# Shaping a minibinder against a bacterial SMI1/KNR4 protein

The target was a bacterial protein of the SMI1/KNR4 family, or possibly one domain of it. Its binding site spanned strands, loops and flanking helices, mixing tryptophans and exposed glycine backbone with charged side chains.

Target sequence: MDILTRYLEAYESVIRGPVDAEVADAILTRHGVSNGSYRSWLLASGGGPIGPDWYDGVEELQQSQEKFKEEKWNVAGFVIGWDGAGNPIVLSNGGKILIEDHNFGGIHELAESFDELLAANIR

Starting minibinder, 91 residues: GELEEIIRRLNEVPERIREDYRRRRAEETGEDVSPIVFEPVIDPSAMDPAEALRLIARLQKAEPGSEEWKEAAKELAELGVFFKPDFPPSQ

Predicted starting complex, target first:
């Protein structure tokens, strides 16, 4: 069974719901994002939780990039969400999902890919 | 009831996170930065109110971003309790 379908069934009650591909693609193209599995998730979910952390929908992505830039984080990539302590979660150019932890320092890998991020948080 | 108490206590969590966030970011950047604001979100489908209240108490006592904090946040997510970032308008 498709990982995205399993995620959508598990999180149905809390995600925002499908979004128009033109709206999502305008934002993703503006920021040079071409990750297919992330795009598919954004389109189908419209944003919401994956495990304990909240991931942006189209309404939040631009503001997250601006906030991320303003705050001068060391991690590089496209911000896709934030953990509950305010640490940015980033989609890297290589497809890994990273987080920068300002409490204990450093940049850490949450998942090797977006599909793995989904899979790890489906019960 | 218990749900009202959960909501009341959850609204206290974002303030503590905001205060910790501002302090830490100011220390690292040397600049005054706007804190991230969090809104609690509850999906009642898997809710266990007694367990949720216990976990919220653990979350409030833990250092934000610590292992104990992350563990409590993960368990709260399993009960349908989440913290959604909400950014103030940038003007």

Every structure and binding outcome described here was predicted by a model rather than measured. Each variant was made from the baseline, the best design up to that point, and compared with it. Substitutions always refer to the binder.

## The binder's loops and their neighbors

The variant V33->G + F83->Y + F87->K was predicted to destabilize the complex severely. It could not be placed reliably on the target. In the starting design, loop residue V33 only grazed the target's E71 and strand residue F83 only grazed its W54, whereas the F87 ring lay against target Q63, K67 and W82. Putting a positive charge in place of that ring, beside a target lysine, was the likeliest cause, although the substitutions were not separated.

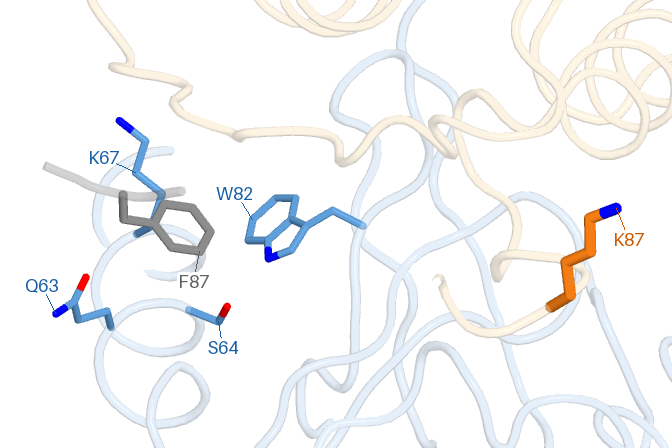
F87->K near target Q63, K67 and W82, with the variant laid onto the earlier design's pose (old side chain gray, new one orange, target residues blue). Dashes in these pictures mark polar contacts in a single prediction; the text goes by what most predictions agree on, which may be fewer bonds.

G65->Y, in another loop, was disfavored by the calculation. The glycine had made glancing contact with target A85, N103 and F104, and the tyrosine packed against A85 and N103. Closer contact therefore did not help. Glycine permits backbone angles that other residues adopt poorly, and this loop may have needed that freedom.

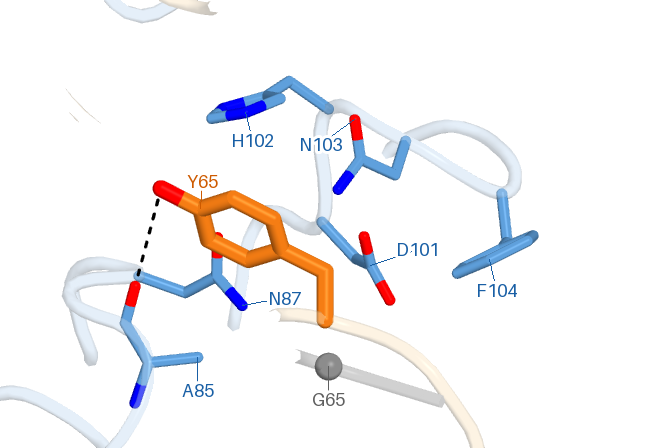
G65->Y beside target A85, N103 and F104.

E28->N, in helix 1, left predicted binding essentially unchanged, and the starting design remained the baseline. The glutamate had only brushed target H102, and the asparagine made no lasting contact, so there was apparently little to lose.

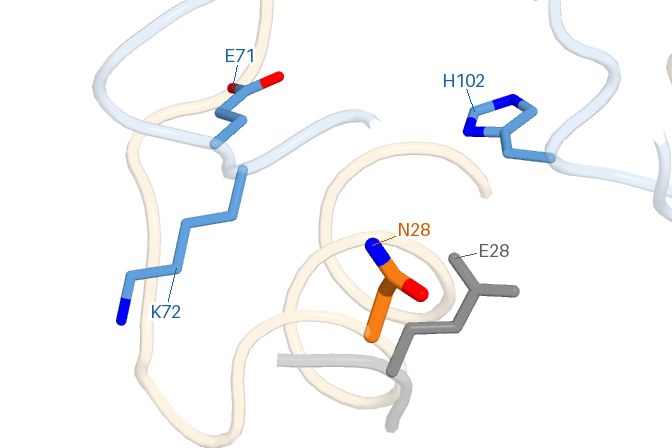
E28->N with target E71, K72 and H102.

## Strand 1 and helix 1

F38->Y was predicted to stabilize the complex greatly and became the baseline. In strand 1, the phenylalanine had rested on target G84 and G86. The tyrosine packed on D83 and G84 and formed hydrogen bonds to the backbone of D83 and G86. Nearby, binder Y21 and S34 gained hydrogen bonds to target K67.

Tyrosine differs from phenylalanine only by a hydroxyl, which can both donate and accept hydrogen bonds. Glycine leaves its backbone exposed, so a ring with a polar tip probably suited this patch by covering it while also satisfying its polar groups.

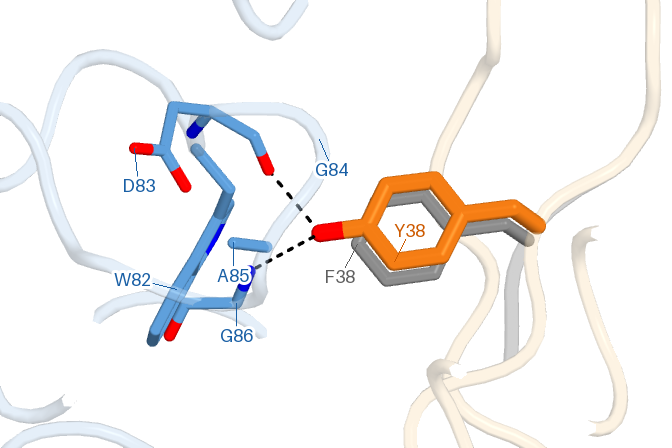
F38->Y against the target segment from W82 to G86.

Y21->W + R25->K + F87->K was strongly disfavored by the calculation. No dependable binding arrangement emerged. In helix 1 of the baseline, Y21 hydrogen-bonded to target K67 and E71 and packed on G86 and H102. Binder R25 made a salt bridge with E71 and lay against W73 and H102. Tryptophan lacks the tyrosine hydroxyl, lysine lacks arginine's flat, stackable tip, and the F87 ring was again removed. Any of these losses could have contributed.

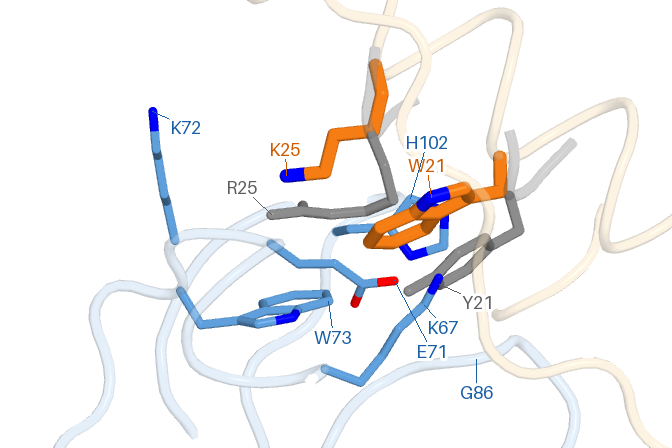
Y21->W + R25->K among target K67, E71, W73 and H102.

For D20->L + V33->K, the model predicted sharply diminished binding. Leucine in helix 1 could not keep the aspartate's hydrogen bond to target N103. The loop lysine exchanged valine's packing on target E71 for a salt bridge with target E70. Binder R25 also lost its packing on H102, T29 its packing on E71, and S34 its hydrogen bond to K67. An exposed salt bridge often gains little over contact with water, and this one apparently could not offset the losses.

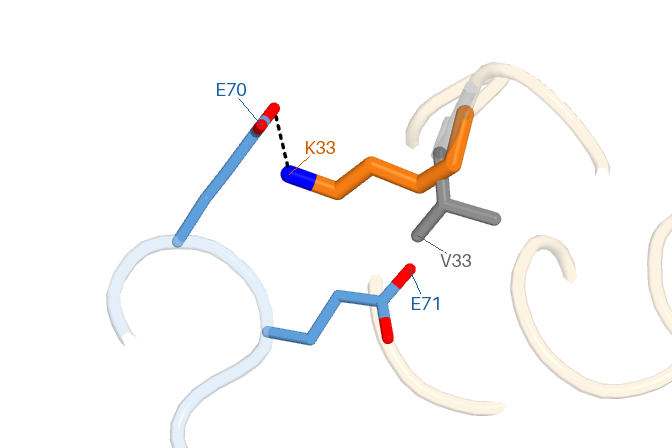
V33->K next to target E70 and E71.

## Helix 3 and the helix 1 edge

A73->M + K74->R was predicted to boost binding, and both substitutions joined the baseline. Both original helix 3 residues had only skimmed target P52. The arginine did much the same, while the methionine reached target G84 and packed there. Binder W69 switched from packing on G84 to hydrogen bonding with its backbone. A flexible nonpolar side chain plausibly filled space that alanine had left open, though neither substitution was tested alone.

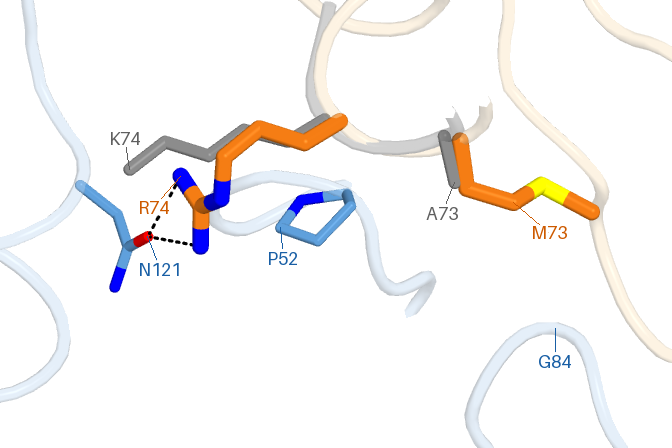
A73->M + K74->R with target P52, G84 and N121.

The calculation heavily disfavored S66->Q + K70->R + A77->L. Loop position 66 remained marginal, its light contact moving from target F104 to D101. In helix 3, position 70 gave up its salt bridge with target D101 for one with D53. Alanine 77 had sat on target P52, whereas leucine reached Y11, V14, P49 and G51.

Meanwhile, the binder's helix 1 lost the hydrogen bond from D20 to N103, the packing of Y21 on K67 and the salt bridge from R25 to E71. Such distant changes suggested that the larger side chains had shifted the whole binder, with leucine perhaps acting as a wedge.

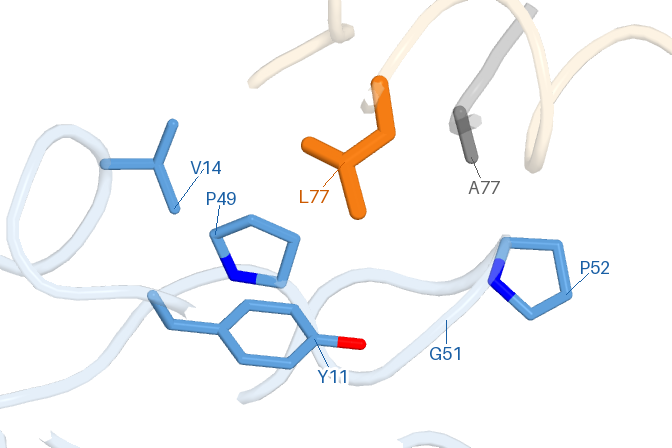
A77->L near target Y11, V14, P49, G51 and P52.

R24->K was neutral in the calculation and was not retained. The helix 1 arginine had packed on target H102 and N103 and hydrogen-bonded to the N103 backbone. Lysine kept only the H102 packing, suggesting that the arginine's other interactions added little.

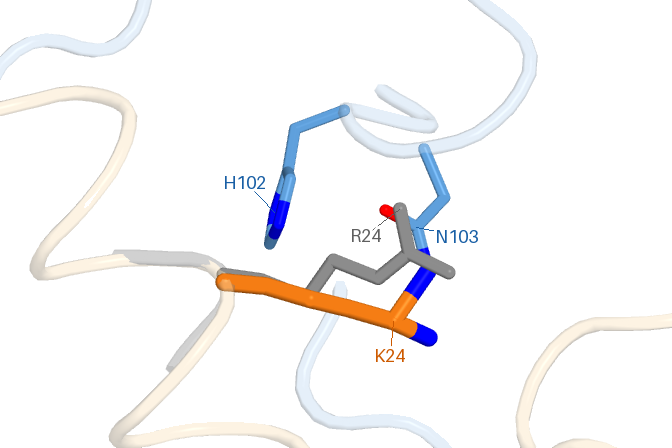
R24->K beside target H102 and N103.

## Loops around the central contacts

I36->M was predicted to destabilize the complex. The methionine preserved this loop residue's packing on target K67 and W82 and added G86. Elsewhere, however, binder I17 lost contact with A85, T29 lost contact with K72, and W69 lost its hydrogen bond to the G84 backbone. The rigid, branched isoleucine may have seated the loop better than a flexible chain of similar size.

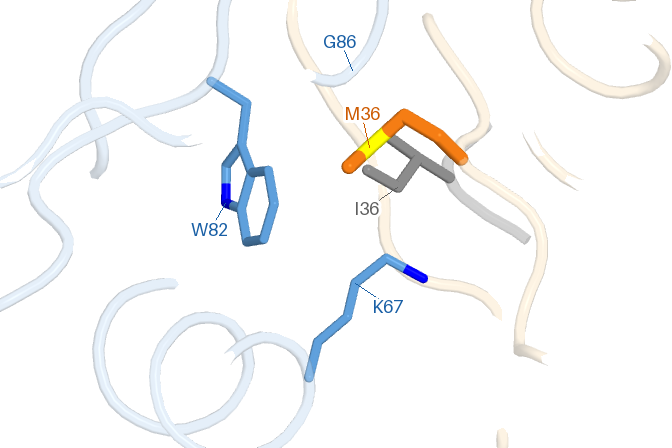
I36->M against target K67, W82 and G86.

The calculation favored D20->N + D43->A + P64->V, which became the new baseline. Asparagine 20 kept the hydrogen bond to target N103 that leucine had been unable to make. In the loops, alanine 43 gave up a hydrogen bond to target S13 and most contact with V14, while valine 64 traded proline's backbone hydrogen bond to N103 for packing on A85. Binder R24 gained a hydrogen bond to the H102 backbone, and I36 lost its packing on K67.

The added nonpolar contact may have helped, as may removing negative charge near an acidic target. The individual contributions could not be separated.

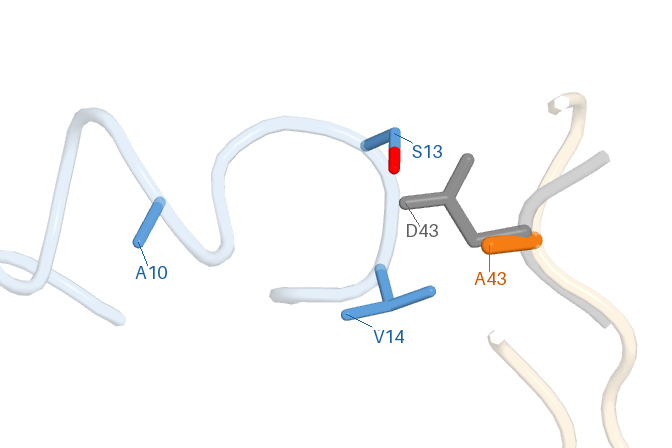
D43->A with target A10, S13 and V14.

## Helical surfaces and the periphery

R9->L + R24->K + R58->I made no appreciable difference to predicted binding. Positions 9 and 58, in helices 1 and 2, had no persistent target contact before or after. Lysine 24 packed on target H102 and N103 but dropped the hydrogen bond to the H102 backbone. Binder I36 also left target W82, W69 lost its bond to G84, and K70 lost its salt bridge with D101. The contacts did not explain why these losses cost so little.

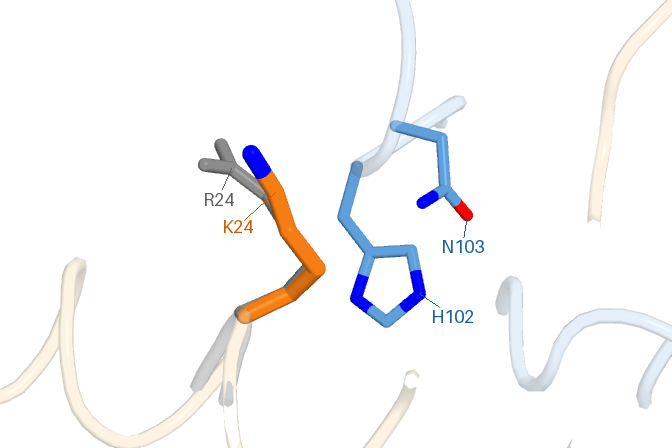
R24->K alongside target H102 and N103.

With E67->P, the predicted stability of the complex stayed about the same. Neither residue engaged the target steadily. Proline usually disrupts helices but is often tolerated in their first turn, which was where this one sat in helix 3.

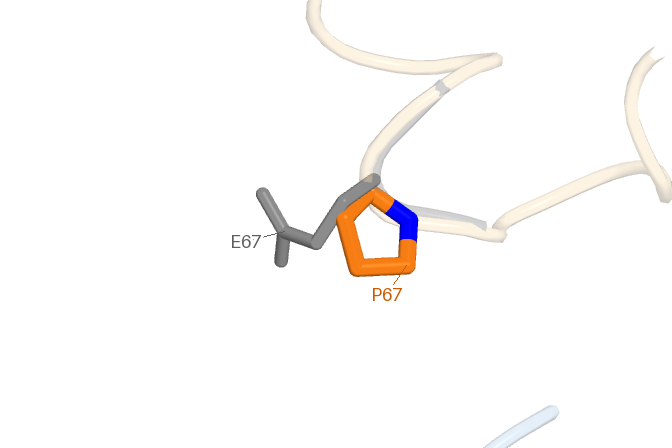
E67->P, with no target residue close enough to be drawn.

Y21->W + A77->M + F87->S was predicted to diminish binding drastically. The model found no convincing placement for it. The substitutions removed the tyrosine that hydrogen-bonded to target E71, enlarged the alanine resting on P52, and took away the ring covering Q63, K67 and W82. Every variant that could not be placed had lost F87, whether to lysine or serine. This implicated the ring, although other substitutions accompanied its loss each time.

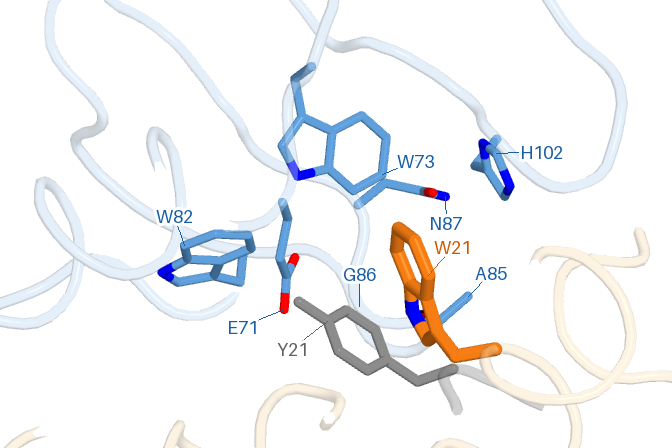
Y21->W among target E71, W73, W82, G86 and H102.

R24->K, tested alone on the current baseline, was again neither favored nor disfavored. Packing on target H102 and N103 replaced the arginine's packing and backbone hydrogen bond at H102. Either long, positive side chain seemed adequate at this edge.

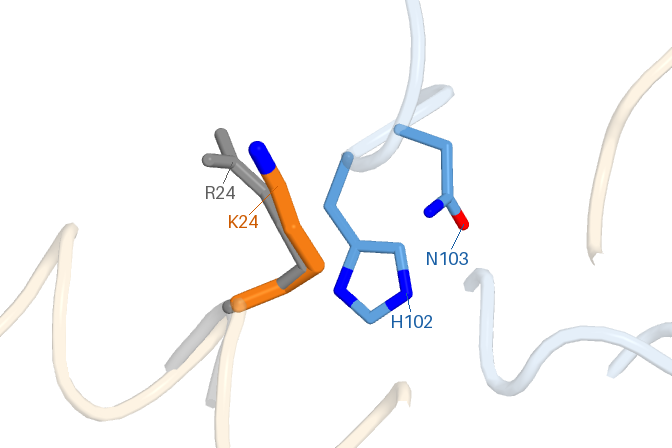
R24->K near target H102 and N103.

G1->S had no clear effect on predicted binding and was not kept. The binder's amino-terminal residue made no sustained target contact as either glycine or serine.

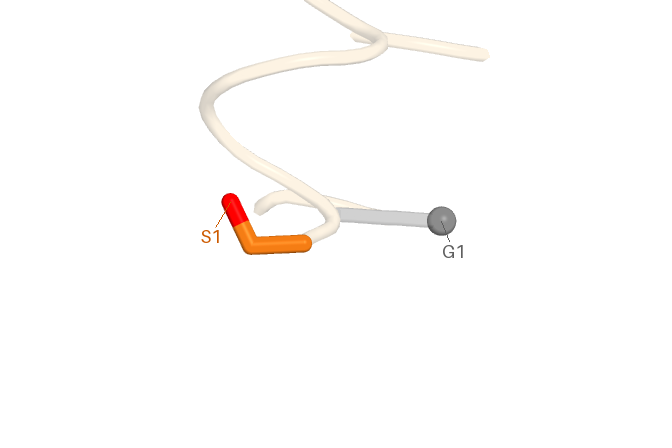
G1->S, with the old binder laid onto the new pose and no target residue close enough to be drawn.

## The assembled interface

The best design carried D20->N + F38->Y + D43->A + P64->V + A73->M + K74->R. It was predicted to bind far better than the starting design, with a confidently modelled interface in which binder R74 also hydrogen-bonded to target N121.

Final sequence: GELEEIIRRLNEVPERIRENYRRRRAEETGEDVSPIVYEPVIAPSAMDPAEALRLIARLQKAEVGSEEWKEAMRELAELGVFFKPDFPPSQ

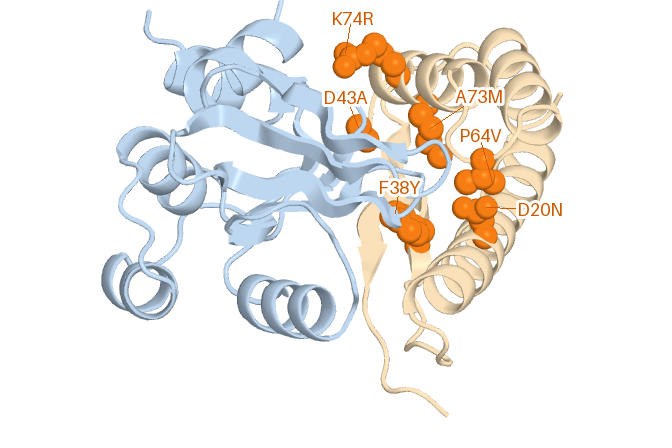
The whole final complex, with the target pale blue, the binder pale orange and side chains that differ from the start shown as orange spheres.

The predictions favored close coverage of the target's D83 to G86 segment, with its backbone polar groups satisfied. Tyrosine at binder position 38 had the clearest support, surrounded by I17, V64, W69 and M73. Binder F82, P85 and F87 supplied nonpolar cover for the target's W54 and W82, while binder K84 paired with target E60. Along helix 1, the favored designs kept a hydrogen-bonding residue at 20 for target N103, and Y21 and R25 for target E71. Position 24 accepted arginine or lysine.

On their own, tyrosine at binder position 65 and methionine at 36 were disfavored, pointing to glycine and isoleucine there. Evidence from combined substitutions also argued against replacing F87, Y21 or V33, making position 20 nonpolar, or enlarging A77. Additional contacts were not enough: the calculation favored side chains that fitted locally while leaving the binder seated across the whole site.